# Editing a nanobody against a HalOD1 output domain

The target is a HalOD1 output domain-containing protein from Halomicrobium.

Target sequence, possibly one domain of the protein: MTDGHQSVASTVSPPDDPTLEYEREAEEPLVDAVVAAVGDATGTSVTDLQPLYSAVDPDALEALVESGGDVAIAFEYGSRRVVVDGERSVTVY

Starting nanobody, numbered sequentially along the chain: QVQLQESGGGLVQAGGSLRLSCAASGNIDSSVFQGWYRQAPGKEREFVAGILRGLEILADSVKGRFTISRDNAKNTVYLQMNSLKPEDTAVYYCAAYDPEDGESYWGQGTQVTVSS

Predicted starting complex, target first:
Amino acid sequence: MTDGHQSVASTVSPPDDPTLEYEREAEEPLVDAVVAAVGDATGTSVTDLQPLYSAVDPDALEALVESGGDVAIAFEYGSRRVVVDGERSVTVY
Amino acid sequence: QVQLQESGGGLVQAGGSLRLSCAASGNIDSSVFQGWYRQAPGKEREFVAGILRGLEILADSVKGRFTISRDNAKNTVYLQMNSLKPEDTAVYYCAAYDPEDGESYWGQGTQVTVSS
Repeated sequence: MTDGHQSVASTVSPPDDPTLEYEREAEEPLVDAVVAAVGDATGTSVTDLQPLYSAVDPDALEALVESGGDVAIAFEYGSRRVVVDGERSVTVY
Repeated sequence: QVQLQESGGGLVQAGGSLRLSCAASGNIDSSVFQGWYRQAPGKEREFVAGILRGLEILADSVKGRFTISRDNAKNTVYLQMNSLKPEDTAVYYCAAYDPEDGESYWGQGTQVTVSS
């Protein structure tokens, strides 16, 4: 078995739109996770992104995630479509 | 005061599509939640989809099949329902909630019936 290979060369995925799936840490604020995910997907420093509150209401986003658990929330941020699905998944399209 | 007018309900075969509309009268800005709930016979009313300040919220039971959108010029929220199943049969209610005055507004409901 030669499993220890750590090449991080990007996996060429055939999707026409790059998708980044960001797994939120249990204690990570949702706002921070969304900003980090979009920064990673766009190659933009988080200090150069527009503030999340200028695109969406972050308190409403947090409240919706905490209240339901059985919903997905989609919105536009950083010229990308972002989907928050459950407590841990942030997907950037 | 906000008044809500639903349209678009009806009878459709499984696998089909319907689009519900909820036109709101009065001044509604993006801080007002607008959305859809449904109630099937013998069940409690359940959330389906909503929109608040650019957040599109979908219940897991309908994600991938339903989408929600808003036309600000027409003050209207749409629920596009695709790949309908018999379990989607219900009365669908449009709702709005204004957090500034704590008022909830409801439409009269529109029947959606999905036959197998």

All structures and outcomes described here are computed predictions, and none has been measured in an experiment.

## Step 1

Q: Binder R53, in CDR2, only grazes target A55, V56 and D57, while binder I57 rests against target L64, V71 and I73. What follows from R to Q at position 53 together with I to T at position 57?

A: The variant ranks worse, so the starting design remains the incumbent. The calculation cannot place the variant reliably on the target. Threonine would bring a hydroxyl into a hydrophobic patch, which is a plausible cost, but this step cannot separate the two edits.

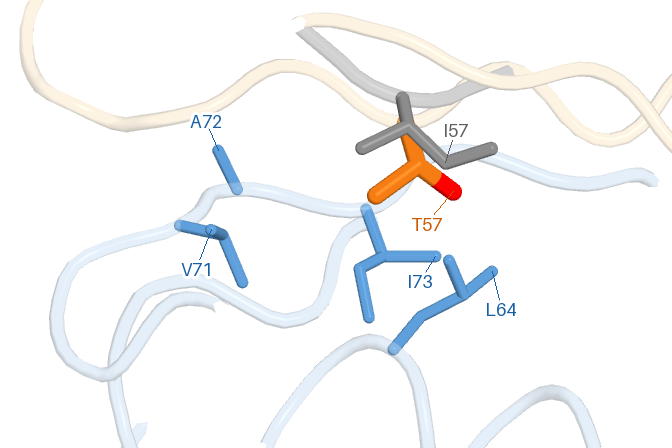
I to T at position 57, with the old side chain in gray, the new one in orange, and target L64, V71, A72 and I73 in blue. Only one of the repeated predictions is pictured each time, with dashes for its possible hydrogen bonds; the description keeps to bonds found in a majority of the models.

## Step 2

Q: Binder L58, also in CDR2, forms a backbone-to-backbone hydrogen bond with target A72. How does the design respond to L to Y at position 58?

A: It becomes a better predicted binder, and Y58 is carried forward. The backbone bond to target A72 persists, while binder D60, in the framework, stops leaning on target V71. These contacts do not explain the gain. Target A72 lies in a strand, and one possibility is that tyrosine suits the extended backbone that pairs with it while offering a broad aromatic face to its surroundings.

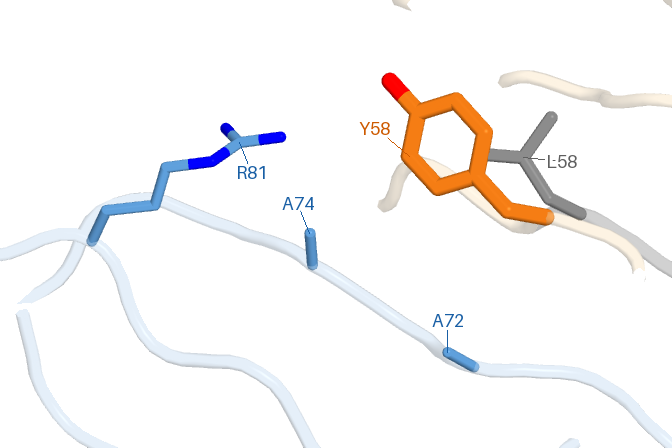
L to Y at position 58, beside target A72, A74 and R81.

## Step 3

Q: Binder I57 sits against L64 from a target helix and V71 and I73 from a target strand. What happens with I to L at position 57, which rearranges the same atoms?

A: Leucine is disfavored by the calculation, and the incumbent keeps I57. No dependable binding geometry emerges. Since both residues are hydrophobic, shape is the likely issue: isoleucine branches at the beta carbon, next to the backbone, whereas leucine branches one carbon farther out and may fit this patch less well.

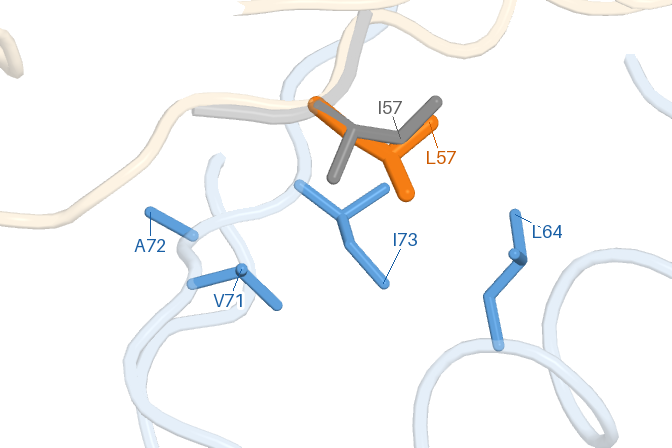
I to L at position 57, with target L64, V71, A72 and I73.

## Step 4

Q: Binder G54, in CDR2, has no side chain and makes only glancing contact with target A74 and F75. What does G to Y at position 54 do?

A: It is predicted to diminish binding greatly, so G54 stays. The modelled complex is too uncertain to assign contacts to the tyrosine. There may be no room for a large ring here, or the loop may need a conformation that tyrosine adopts less readily.

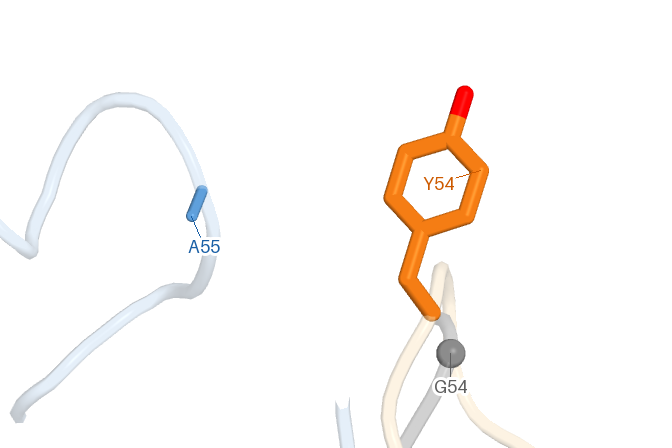
G to Y at position 54, near target A55.

## Step 5

Q: Binder E56, in CDR2, lies against target A74, shares a backbone hydrogen bond with it, and forms a salt bridge with target R81. Where does E to S at position 56 rank?

A: It ranks far worse than the incumbent, which retains E56. The variant finds no convincing placement. Serine could still make the backbone bond in principle, so the loss probably comes from the side chain, which is uncharged and too short to replace the link to target R81.

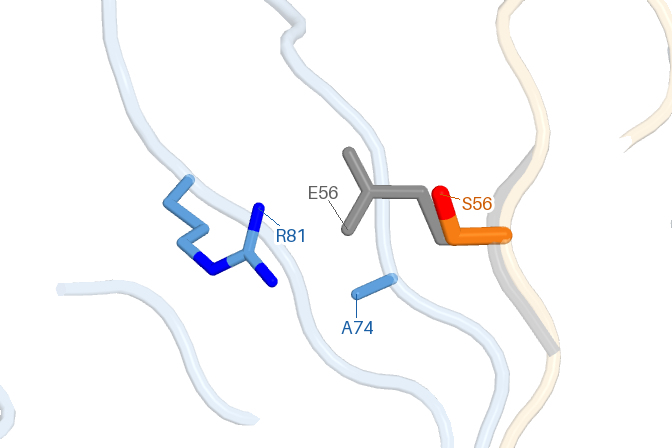
E to S at position 56, overlaid on the earlier design's pose, with target A74 and R81.

## Step 6

Q: Asparagine is larger than serine and carries an amide that can form hydrogen bonds. With binder E56 again engaging target A74 and R81, how does E to N at position 56 fare?

A: This variant is a far poorer predicted binder and is set aside. Its position on the target is unresolved. Two neutral, polar replacements now give the same result, suggesting that polarity alone is insufficient. Both are also shorter than glutamate, so charge and reach may each matter.

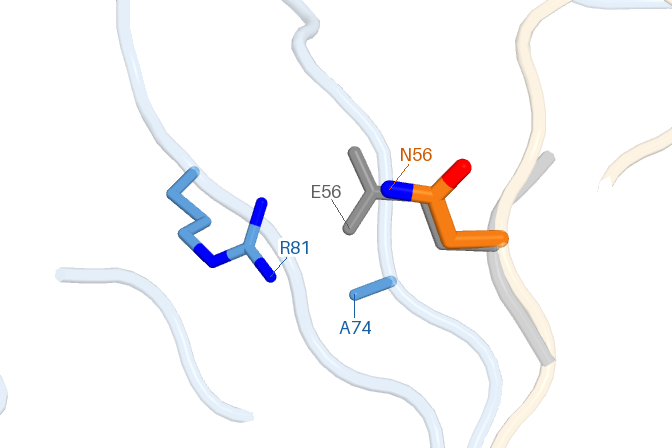
E to N at position 56, superimposed on the earlier design's pose, beside target A74 and R81.

## Step 7

Q: Binder I57 touches target L64, V71 and I73. What is the effect of I to V at position 57, which removes one carbon?

A: The variant ranks about the same, and the incumbent stays, with I57. Valine touches the same target residues. Like isoleucine, it is both nonpolar and beta-branched, whereas leucine has only the first property and threonine only the second. The patch appears to prefer the combination, although threonine's evidence comes from a double edit.

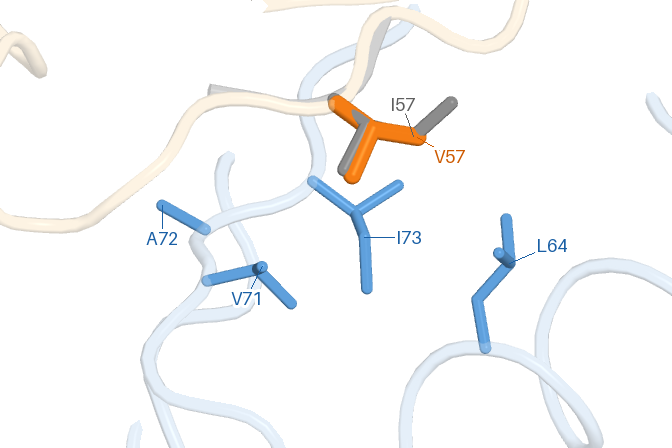
I to V at position 57, alongside target L64, V71, A72 and I73.

## Step 8

Q: Binder L55, in CDR2, nestles among target V56, A60, L61, I73 and F75. What comes of L to R at position 55?

A: The variant is predicted to bind far more weakly, and L55 is kept. No trustworthy arrangement of the two proteins is found. The target residues around this leucine form a nonpolar pocket between helix and strand. Arginine would probably have to shed water from its charged tip to enter, or turn away and leave the pocket unfilled.

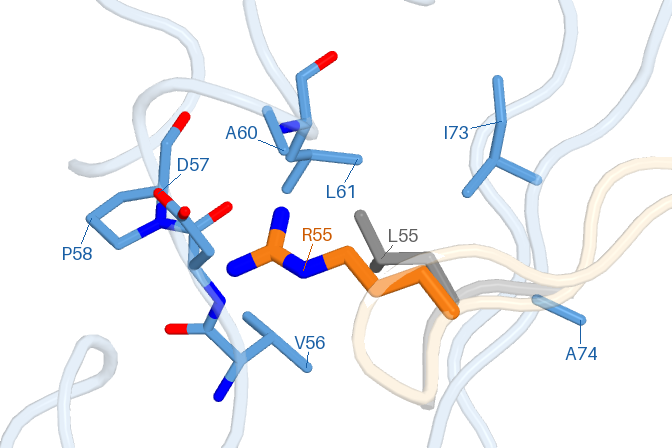
L to R at position 55, overlaid on the earlier design's pose, among target V56, D57, P58, A60, L61, I73 and A74.

## Step 9

Q: Binder D29, in CDR1, has no consistent contact with the target, and binder G54 just brushes target A74 and F75. What happens when D to S at position 29 accompanies G to N at position 54?

A: The pair is predicted to boost binding, and both edits enter the incumbent. Binder S29 makes no regular contact, but binder N54 forms a hydrogen bond to the backbone of target A55. Asparagine is much smaller than tyrosine and tolerates some backbone angles typical of glycine, so it may preserve the loop while adding a bond. That is an attractive explanation, although neither edit is tested alone.

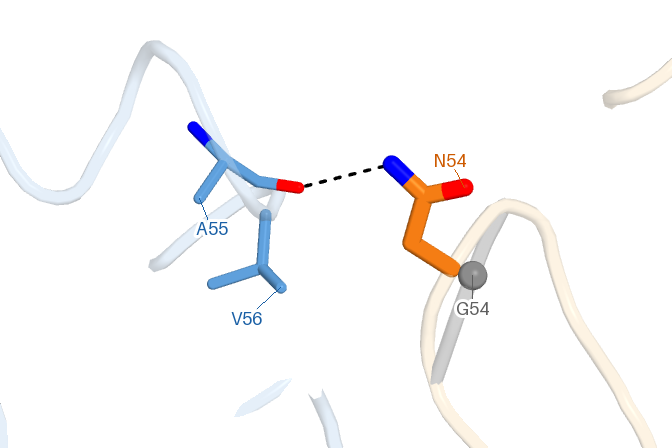
G to N at position 54, next to target A55 and V56.

## Step 10

Q: Binder E56 engages target A74 and R81, binder I57 meets target L64, V71 and I73, and binder Y58 pairs with the backbone of target A72. How do E to R at position 56, I to V at position 57 and Y to V at position 58 fare together?

A: The combination is strongly disfavored by the calculation, and none of it is kept. Its contacts cannot be read with confidence. Valine at position 57 is tolerated alone, which points toward the other edits. Repulsion between binder R56 and target R81 is a likely cause, though losing the tyrosine may contribute.

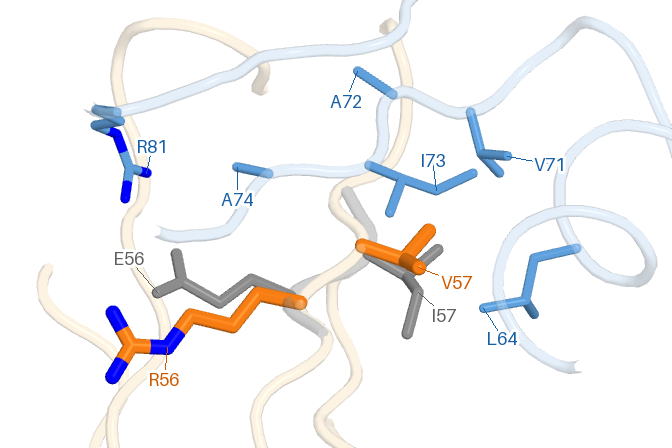
I to V at position 57 and E to R at position 56, placed on the earlier design's pose, with target L64, V71, A72, I73, A74 and R81.

## Step 11

Q: Binder Y58 contacts target A72 through a hydrogen bond between their backbones. What does the calculation make of Y to E at position 58?

A: The design ranks far worse, leaving Y58 in place. No well-defined complex is predicted, even though glutamate has the same backbone groups. Its charge may be unwelcome so near binder E56 and D60, or it may support the extended backbone less well. A residue that bonds through its backbone can evidently still be sensitive to its side chain.

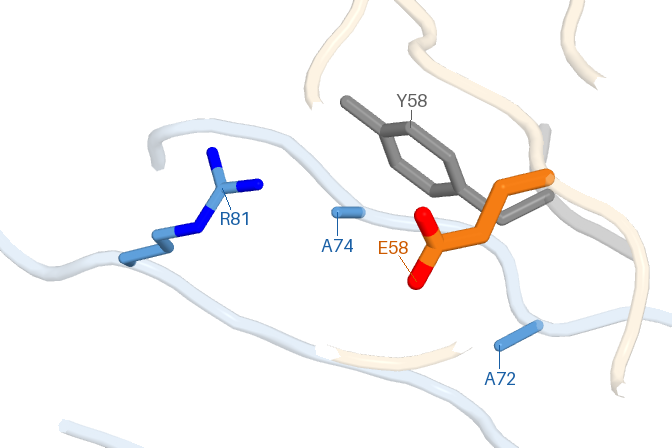
Y to E at position 58, superimposed on the earlier design's pose, near target A72, A74 and R81.

## Step 12

Q: In the incumbent, E56 bonds with target A74 and R81, I57 covers target L64, V71 and I73, and Y58 bonds with target A72. What results from E to Q at position 56, I to K at position 57 and Y to M at position 58?

A: The result is a much poorer predicted binder, and the incumbent is unchanged. How the variant would sit on the target is unclear. Glutamine keeps glutamate's length but gives up its charge, lysine brings a charge to a hydrophobic patch, and methionine removes the ring. Any or all of these could account for the drop.

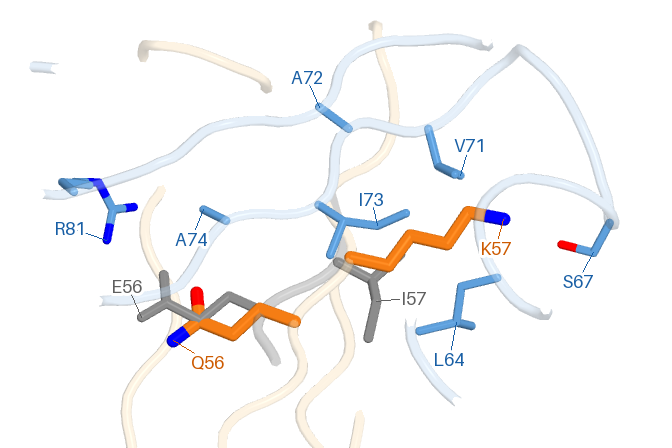
I to K at position 57 and E to Q at position 56, overlaid on the earlier design's pose, with target L64, S67, V71, A72, I73, A74 and R81.

## Step 13

Q: Binder Y58 pairs its backbone with A72 in the target's strand, and threonine is common in strands. How does Y to T at position 58 compare?

A: Threonine is predicted to diminish binding, so tyrosine remains. The backbone bond to target A72 survives, but the binder shifts, and its D60 regains contact with target V71. A taste for strands seems insufficient here. With tyrosine outranking leucine, glutamate and threonine, its size or aromatic shape may help set the binder's orientation.

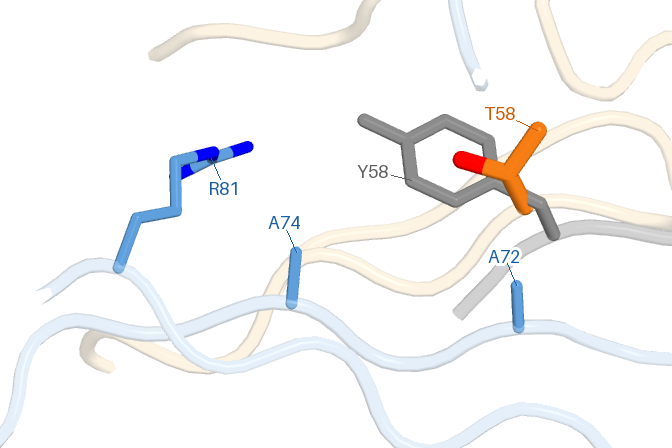
Y to T at position 58, with target A72, A74 and R81.

## Step 14

Q: In the incumbent, R53 of CDR2 has no lasting contact with the target. What is the effect of R to G at position 53?

A: The edit is favored by the calculation, and G53 joins the incumbent. Glycine makes no lasting contact either, so the contacts offer no explanation. Its flexibility might let neighboring binder N54 and L55 settle more comfortably against the target.

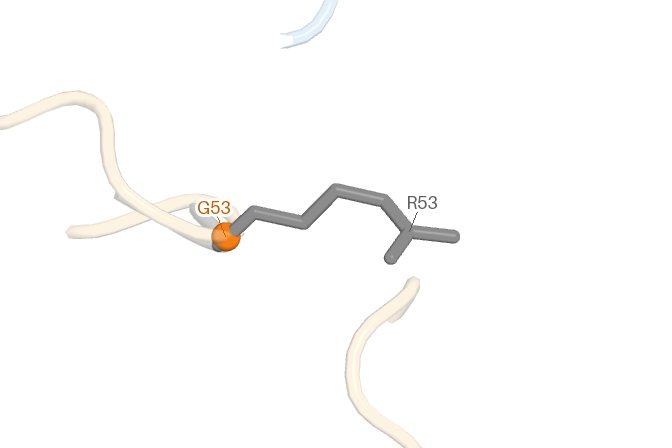
R to G at position 53, with no target residue near enough to be drawn.

## Step 15

Q: Binder V32 lies in CDR1, and binder P99 and S104 lie in CDR3, all without persistent target contacts. What follows from V to N at position 32, P to E at position 99 and S to D at position 104?

A: This design is predicted to bind more tightly and becomes the incumbent, with all three edits. None of the new residues touches the target consistently, leaving the gain unexplained. An indirect effect on loop shape is possible, but no single edit can take the credit.

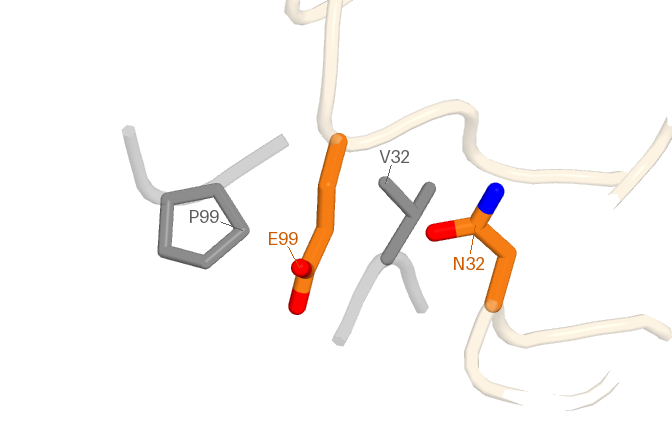
V to N at position 32 and P to E at position 99, with no target residue close enough to show.

## Step 16

Q: Binder N54 bonds to the backbone of target A55, binder E56 to target A74 and R81, and binder Y58 to the backbone of target A72. How does the design rank with N to H at position 54, E to K at position 56 and Y to R at position 58?

A: It ranks far worse, and all three edits are dropped. The calculation yields no reliable docking arrangement. Lysine and arginine would put positive charge near target R81, probably replacing attraction with repulsion, while histidine may not reproduce asparagine's hydrogen bond. Their separate effects are unknown.

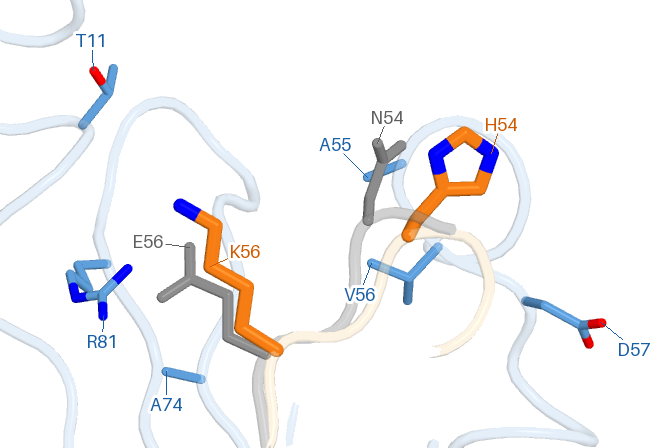
E to K at position 56 and N to H at position 54, placed on the earlier design's pose, with target T11, A55, V56, D57, A74 and R81.

## The resulting design

The best design is the incumbent from step 15, a far better predicted binder than the starting nanobody, with a confidently modelled interface. Its new residues are S29, N32, G53, N54, Y58, E99 and D104.

Final sequence: QVQLQESGGGLVQAGGSLRLSCAASGNISSSNFQGWYRQAPGKEREFVAGILGNLEIYADSVKGRFTISRDNAKNTVYLQMNSLKPEDTAVYYCAAYDEEDGEDYWGQGTQVTVSS

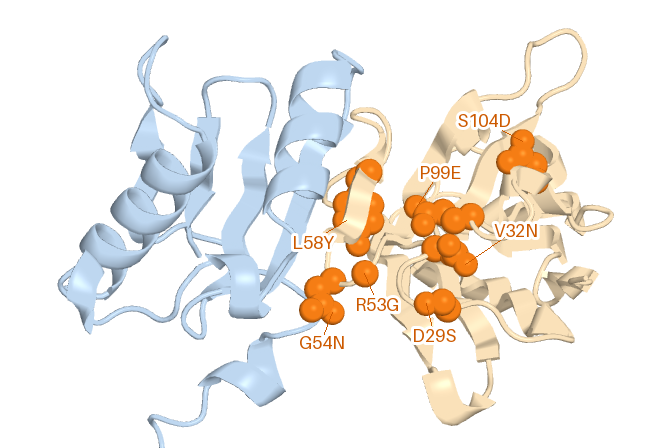
The whole final complex, with the target in pale blue, the binder in pale orange, and side chains that differ from the start as orange spheres.

## What this target wants from a binder

The predictions favor a binder that lays CDR2 and the adjoining framework along the target's strand, with the backbones of binder E56, Y58 and D60 bonding to target A74, A72 and D70, respectively. The framework adds side-chain contacts, though no step tests them. Binder F47 rests on target V71, and binder K63 touches target A72 and forms a salt bridge with target D85. Binder D60 sits close to the like charges of target D70 and D85, at an unknown cost.

Between the backbone bonds, the calculation prefers nonpolar side chains. Leucine at binder position 55 fills the pocket of target V56, A60, L61, I73 and F75, and isoleucine or valine at position 57 suits the patch around target L64 and V71. Glutamate is favored at position 56, opposite target R81, and tyrosine is the best residue tried at position 58. Glycine is preferred to arginine at position 53, and asparagine at position 54 reaches the backbone of target A55, though its benefit is seen only in a paired edit.

The predictions argue against a bulky tyrosine at binder position 54, arginine at 55, short neutral residues at 56, leucine at 57, and glutamate or threonine at 58. Positive charge at positions 56 to 58 and a polar side chain at 57 also look best avoided, although that evidence comes only from combined edits.